The target is a putative restriction endonuclease from Calidithermus, possibly a single domain of it.

Target sequence: MSLEEYFAFERKSRRKHEFVNGAVYAMAGGSLTHNRIALNIAGALNGAARGSGCQVFIADVKLKIGDERVYYPDVRVTCDPSDNNELYVTRPCVLVEVLSPTTQRADRTEKLEKHLEIPGLRLYAMVSPYRRQVEAYERANDRWGFRTLNEGGSLEIPCLAASLSLDEVYQGIAI

Starting binder sequence: MPRRALAFVMERDGEPYALVFFDDDPDDEPKIVDLDDYDIKPTPRRISPNGRVTRYVLELRER

The predicted pose of the binder on its target:
Amino acid sequence: MSLEEYFAFERKSRRKHEFVNGAVYAMAGGSLTHNRIALNIAGALNGAARGSGCQVFIADVKLKIGDERVYYPDVRVTCDPSDNNELYVTRPCVLVEVLSPTTQRADRTEKLEKHLEIPGLRLYAMVSPYRRQVEAYERANDRWGFRTLNEGGSLEIPCLAASLSLDEVYQGIAI
Amino acid sequence: MPRRALAFVMERDGEPYALVFFDDDPDDEPKIVDLDDYDIKPTPRRISPNGRVTRYVLELRER
């Protein structure tokens, strides 16, 4: 299906679907733990974003990567005033996904490649709902690095001049 | 004992390193790998067309 057909389909759908290279994949609902972790992250980032010119989005706001990919990451932060479409973002500074079982998967490294190529993206983080673990891709000087946080530590959120600790991420979560 | 993998070139403090996704890893977790511990065959093949993010297919054999 074309991207235009996807938007028309998704507008009428009762479920969220990801769009990848013309194929559509239904998204499973998240667990209570998944939702709580996402809420902890979104709340902390939204607090830090107040007065900064940045906006934090959740839920139904799409991430569009070119004309071939549409996703719904759990938390997205955009600070670019030209990123003003009512239905999707294309220039996020931060993307955070709380992991869930996948129902369909293209090459995972191709997905990663396409995310890291988003202009202006500074942080792409995957947060485990199964154990205290965050995998982070961090951009500095136009280069990407990778690190894992397992016990403690903090993610730097450069576009918000803030940090997000694992204790904040997992507050109230028994894992 | 060669292991097929996909790799990204990453950087920390000006130092390049490989982030590797082994095909045989049931957890599909990325690993930072010291390439000096491996023989790499065949010559790594670049599978990303863009120059900003570089992804390779390679085989790694422990020395």

All structures and binding outcomes here are computational predictions, and none comes from an assay.

## Variant 1: L6V

Benchmarked against the starting design, L6V ranks about equally for predicted binding. Leucine in the binder's first strand rests against target T109, and the shorter valine keeps that contact, so the extra reach seems unnecessary. The starting sequence remains the working design.

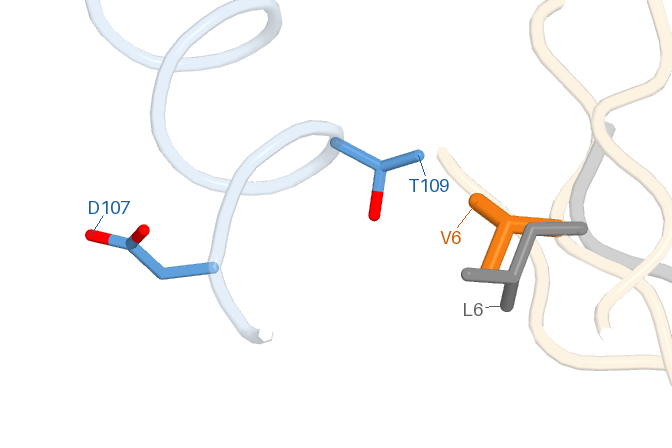
L6V beside target D107 and T109, with the old side chain in gray, the new one in orange and target residues in blue. Only one of the repeated predictions is pictured each time, with dashes for its possible hydrogen bonds; the text counts only contacts that most of the models share.

## Variant 2: M10L + E11H + P30V

The verdict on M10L + E11H + P30V is strongly destabilizing for predicted binding. In the working design, binder M10 lies against target Y137, W144 and G145, binder E11 forms a salt bridge with target R143, and binder P30 meets target E135 and F146. The variant cannot be placed reliably on the target, so its new contacts are unknown and no single substitution can be blamed.

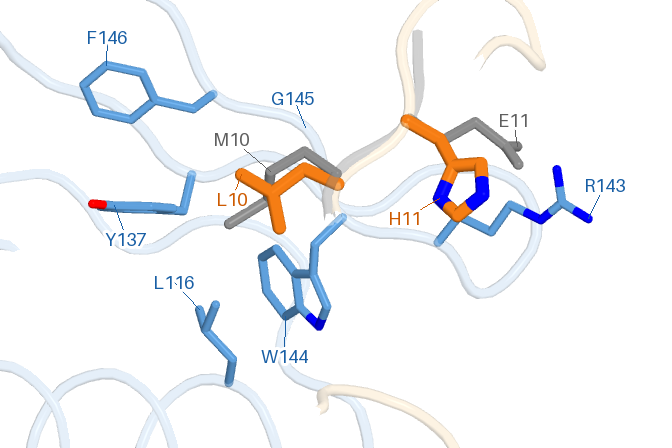
M10L and E11H with target Y137, R143, W144, G145 and F146.

## Variant 3: M10I

Following M10I, the modelled complex is far less stable, with no dependable binding arrangement. This isolates position 10. Methionine is slender and flexible, whereas isoleucine branches right beside the backbone. The surface formed by target Y137, W144 and G145 probably needs that unbranched reach, which leucine also lacks.

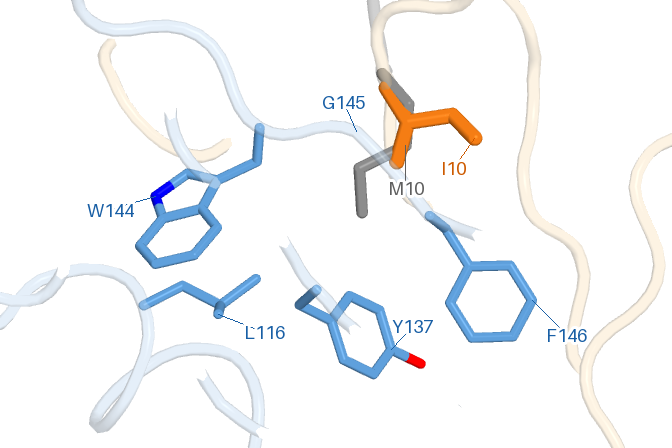
M10I with target L116, Y137, W144, G145 and F146.

## Variant 4: F8Q + E11L + L19F

Against the working design, F8Q + E11L + L19F ranks far lower for predicted binding. Binder F8 normally covers target T109, L112 and E113, while binder L19 fits against target Y137 and F146. The variant makes the first polar, enlarges the second and removes the charge at position 11. Any of these could matter, but the placement is too uncertain to tell.

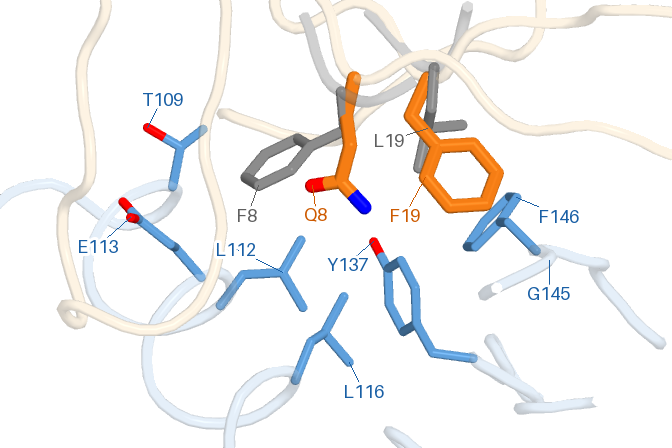
F8Q and L19F, laid onto the earlier design's pose, with target T109, L112, E113, Y137 and F146.

## Variant 5: V9D

V9D is judged stabilizing for predicted binding and becomes the working design. Valine had no steady target contact, and aspartate only grazes target W144, which hardly explains the gain. The new contacts arise in a binder loop: S48 meets target E117, while N50 and R52 hydrogen-bond to the backbone of target E117 and L116, respectively. The substitution may act indirectly, by changing how the binder settles.

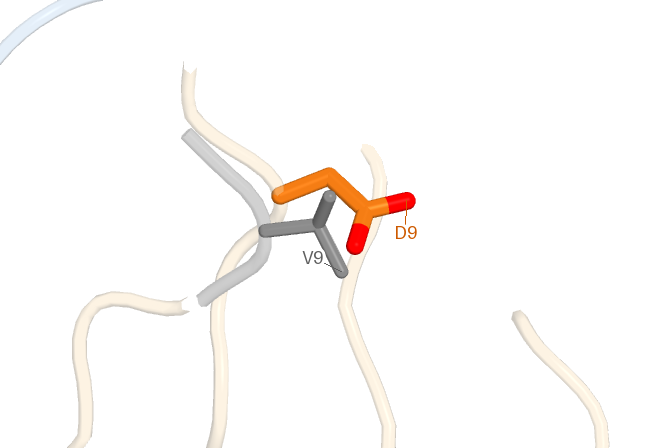
V9D, with no target residue close enough to be drawn.

## Variant 6: M10L + E11R + L19Y

With M10L + E11R + L19Y, the computed complex is much less stable and has no trustworthy geometry. Methionine is again lost from the patch around target Y137, a positive charge replaces the glutamate facing target R143, and a larger, more polar side chain replaces the leucine by target F146. Each is a plausible liability, and V9D does not compensate for the combination.

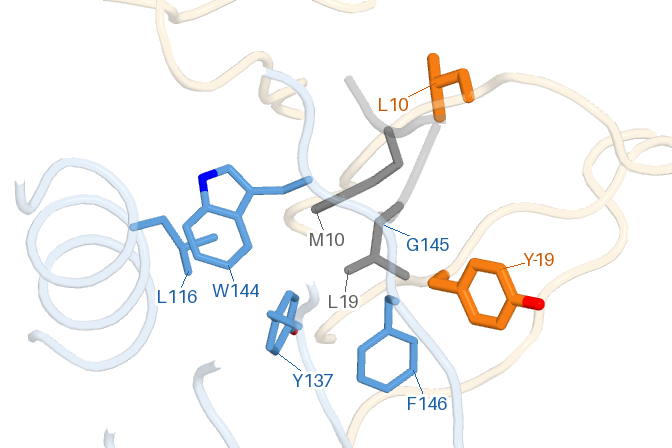
L19Y and M10L with target L116, Y137, W144, G145 and F146.

## Variant 7: R52L

R52L ranks level with the working design for predicted binding and is not kept. Binder R52 hydrogen-bonds to the backbone of target L116, I118 and L121, but also sits near the like charge of target R139. Leucine gives up those bonds and leans on target E117, R139 and D142, while binder E29 gains a salt bridge with target R131. Losses and gains may cancel: an elaborate network is not necessarily an essential one.

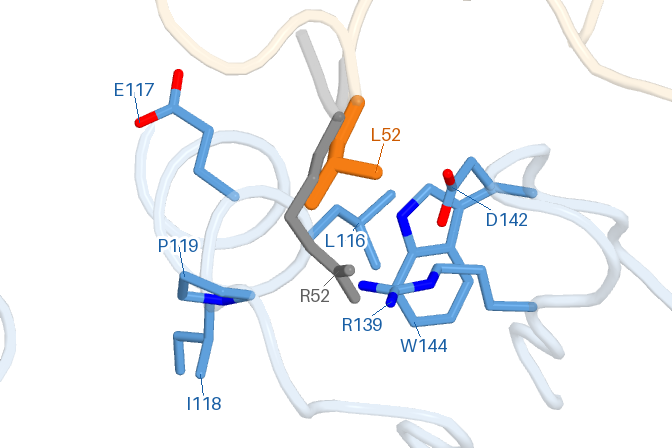
R52L with target L116, E117, I118, P119, R139 and D142.

## Variant 8: E11L + D28E + R52H

The combination E11L + D28E + R52H comes out as destabilizing for predicted binding. Binder L11 keeps the backbone hydrogen bond to target W144 but cannot form a salt bridge with R143. Binder E28 keeps its backbone bond to target R108 without the earlier packing, and binder H52 trades arginine's network for contact with target R139 and D142. These losses cannot be weighed separately.

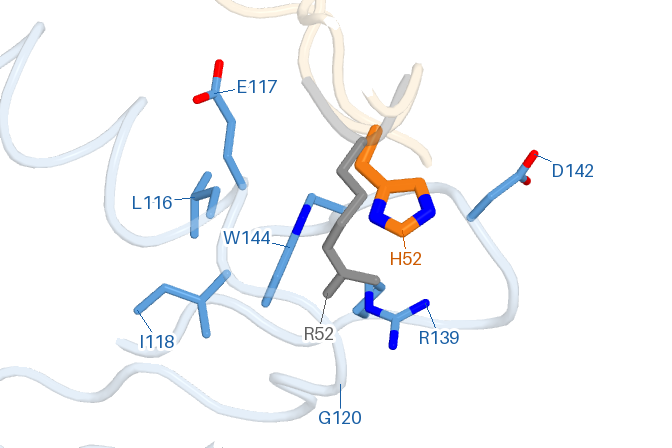
R52H with target L116, E117, I118, R139 and D142.

## Variant 9: L6V + D28A + L35P

Following L6V + D28A + L35P, the modelled complex is more stable, and this variant becomes the working design. Binder V6 still touches target T109, and position 35 has no steady target contact before or after. Binder A28 loses aspartate's packing against target R108 but keeps the backbone hydrogen bond. Binder F21 and P26 now also engage target R108, and binder E29 pairs with target R131.

The loop may seat better with a small residue at 28. L6V alone was neutral earlier, but nothing here separates the contributions of the three substitutions.

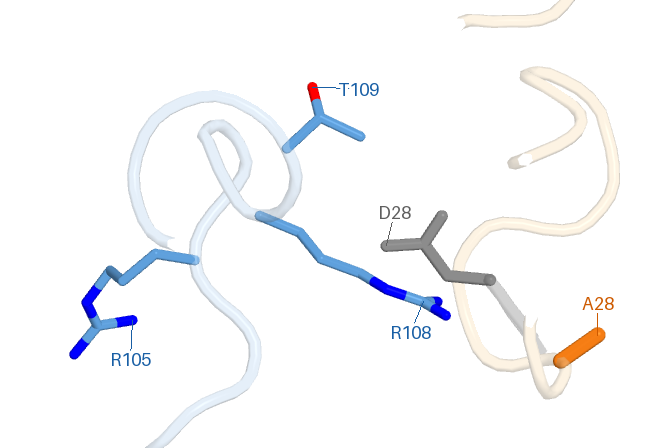
D28A with target R105, R108 and T109.

## Variant 10: F8M

Compared with the working design, F8M ranks lower for predicted binding. Methionine still reaches target L112 and E113 but loses T109, and binder E29 loses its links to target R131 and Q133. The broad, rigid phenylalanine ring probably covers this helix face better than a narrow or polar side chain can.

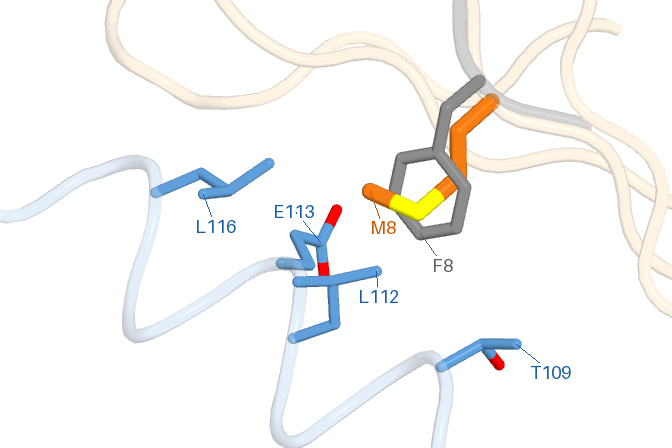
F8M with target T109, L112, E113 and L116.

## Variant 11: I47L + N50D + R55F

The predicted effect of I47L + N50D + R55F on binding is strongly destabilizing. Binder position 47 stays without steady target contact. Binder N50 had hydrogen-bonded to the backbone of target E117, whereas D50 only brushes that residue, perhaps because aspartate lacks the amide donor and brings a like charge. Binder F55 touches target E113 without arginine's salt bridge. The cause is not isolated.

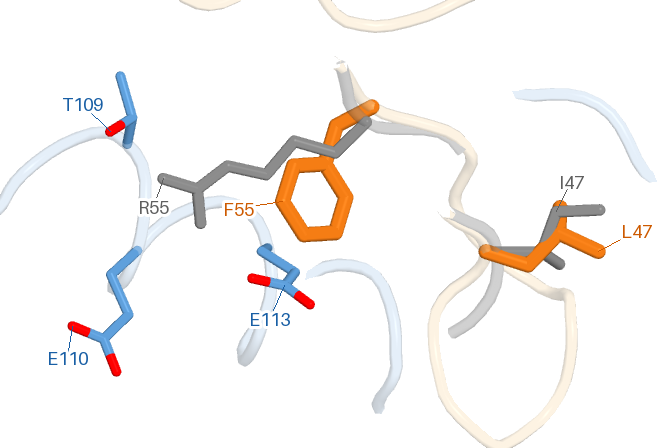
R55F and I47L with target T109, E110 and E113.

## Variant 12: F21M + A28V + S48R

After F21M + A28V + S48R, the computed complex is far less stable. Binder M21 keeps phenylalanine's partners, target R108, T109 and L112, and binder V28 keeps the backbone bond to R108. Binder R48, however, loses serine's contact with target E117, and neighboring binder R46 and N50 lose their bonds to target E113 and E117. That loop may have been displaced, though any of the substitutions could be responsible.

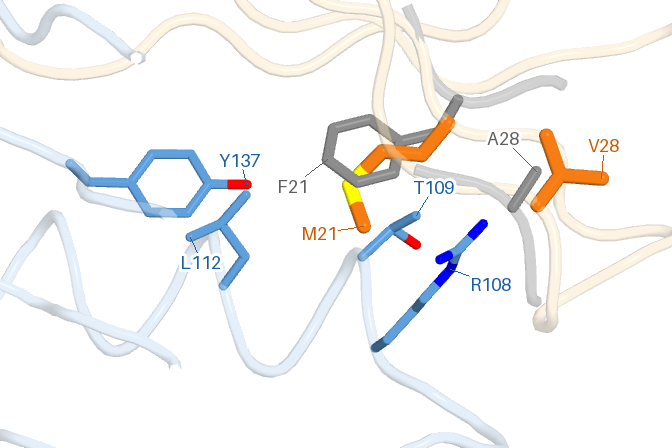
F21M and A28V with target R108, T109, L112 and Y137.

## Variant 13: I32V

I32V ranks about the same as the working design for predicted binding and is not carried forward. Neither side chain at this binder loop position steadily touches the target, so trimming a methyl group plausibly changes little.

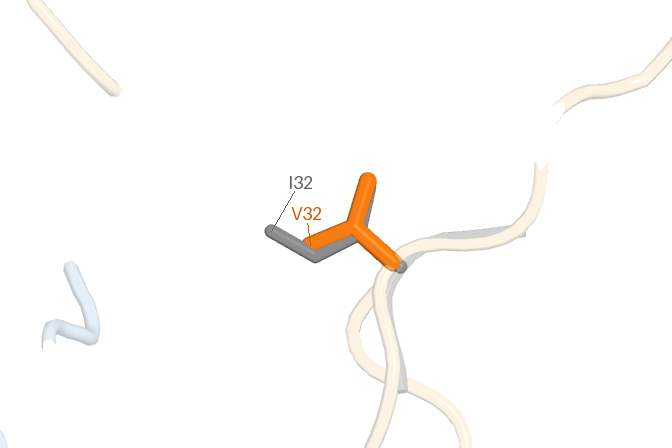
I32V, with no target residue near enough to be shown.

## Variant 14: R12L + V53Y + R55H

The verdict on R12L + V53Y + R55H is strongly destabilizing for predicted binding. Binder L12 loses arginine's hydrogen bond to the target F146 backbone, and binder H55 loses the salt bridge to target E113. Binder Y53 adds hydrogen bonds to target E113 and E117 and reaches W144, but binder R52 loses its hold on target L116 through I118. The bulky ring may crowd its neighbor, although its own effect is not isolated.

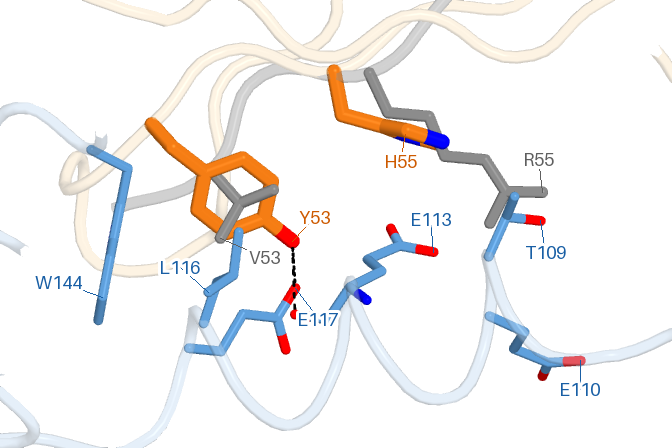
V53Y and R55H with target T109, E110, E113, L116, E117 and W144.

## Variant 15: R55L

Following R55L, the modelled complex is about equally stable, and the working design stays unchanged. Leucine touches target E113 without a salt bridge, while binder S48 gains a hydrogen bond to target E117. The charge at 55 thus seems dispensable, and its loss alone is unlikely to explain variants 11 and 14.

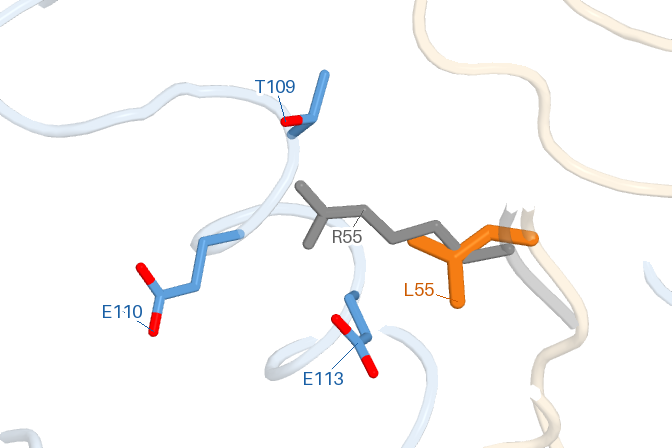
R55L with target T109, E110 and E113.

## Variant 16: F21D

Benchmarked against the working design, F21D ranks far lower for predicted binding, and no convincing placement emerges. Binder F21 had covered target R108, T109 and L112. Aspartate might seem a good partner for arginine, but it removes a large nonpolar surface and would put a charge beside leucine, probably a heavy cost.

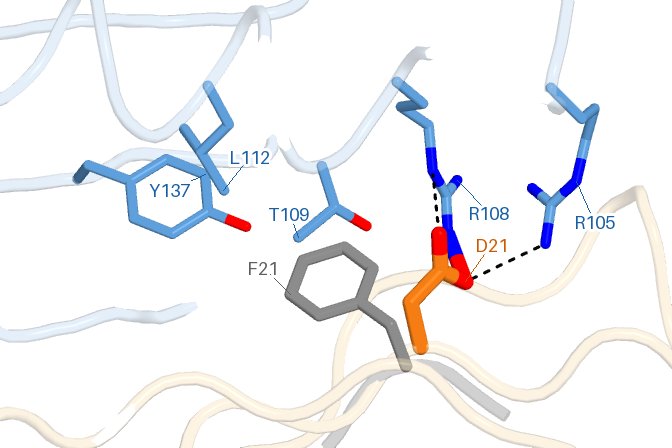
F21D with target R105, R108, T109, L112 and Y137.

## Variant 17: V53I

V53I is judged destabilizing for predicted binding. Valine nestles against target E113, L116 and E117. Isoleucine keeps L116 and reaches W144 but leaves both glutamates, and binder R52 loses hydrogen bonds to the backbone of target L116 and I118. Tyrosine at 53 came with a similar disturbance, suggesting little spare room here.

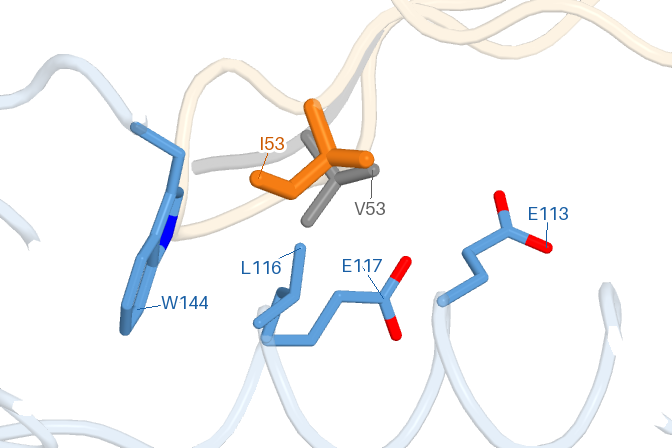
V53I with target E113, L116, E117 and W144.

## Variant 18: E11F + P30Y + N50Y

With E11F + P30Y + N50Y, the computed complex is much less stable. Binder F11 keeps the contacts with target R143 and W144, and binder Y30 extends beyond target F146 to E135 and T148. Binder Y50 lies against target E117 and P119 but loses asparagine's hydrogen bond, while binder P26 and E29 lose bonds to target R108 and Q133. Together, the larger rings may unsettle both loops.

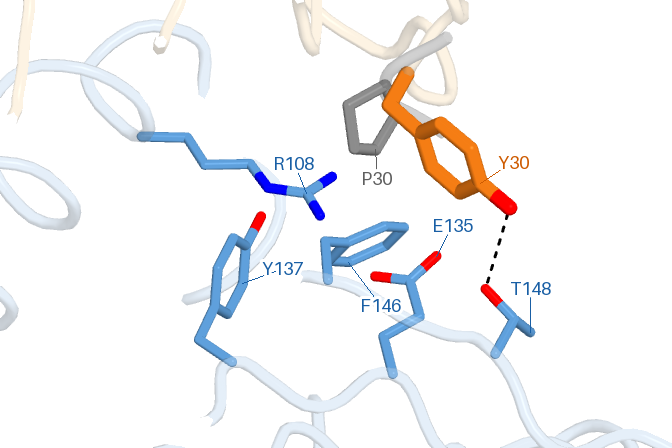
P30Y with target R108, E135, Y137, F146 and T148.

## Variant 19: V6L + D9V + A28D

V6L + D9V + A28D ranks far below the working design for predicted binding. Binder L6 still meets target T109, V9 has no steady contact, and D28 regains its packing against target R108. Binder P26, E29 and R46 lose bonds to target R108, Q133 and E113, respectively. The only remaining change from the start is L35P, which therefore seems insufficient on its own.

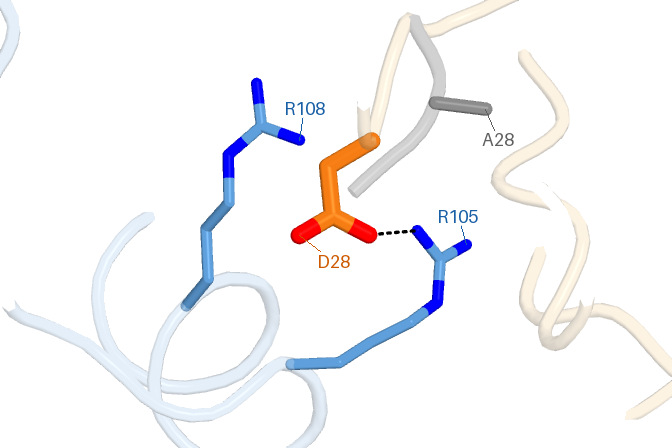
A28D with target R105 and R108.

## What the target wants

The best design is variant 9, carrying L6V + V9D + D28A + L35P. Its predicted binding is far better than that of the start, and its interface is modelled with confidence.

Final binder sequence: MPRRAVAFDMERDGEPYALVFFDDDPDAEPKIVDPDDYDIKPTPRRISPNGRVTRYVLELRER

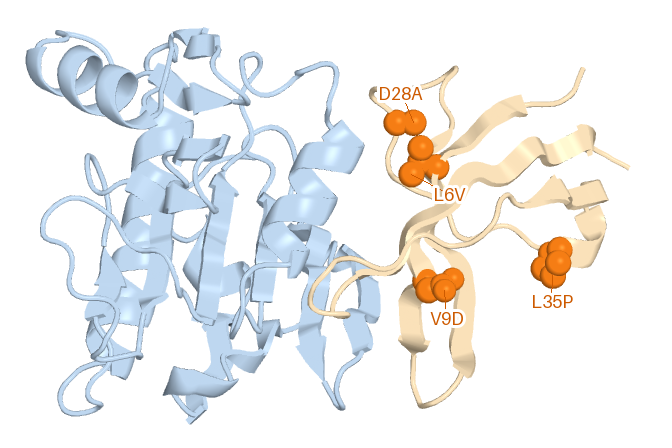
The final complex, with the target in pale blue, the binder in pale orange and the side chains that differ from the start as orange spheres.

The predictions favor a binder whose strands present well-fitted nonpolar side chains. Binder F8 and F21 cover the target helix around T109 and L112, flexible M10 lies against target Y137 and W144, and compact V53 fits by target L116. Binder L19, against target Y137 and F146, is also worth keeping, although it was never changed alone.

Around this core, the predictions favor aspartate at binder position 9, apparently for an indirect effect. They are also consistent with retaining the backbone hydrogen bond from binder position 11 to target W144, alanine at 28 near target R108, and S48 and N50 beside target E117, though these were only changed in combinations. Binder positions 6 and 32 tolerate valine, and 52 and 55 each tolerate leucine.

The predictions argue against branching at binder position 10, a narrower side chain at 8, a negative charge at 21 and extra bulk at 53. Here they reward preserving the fit of the core more than adding contacts with larger side chains.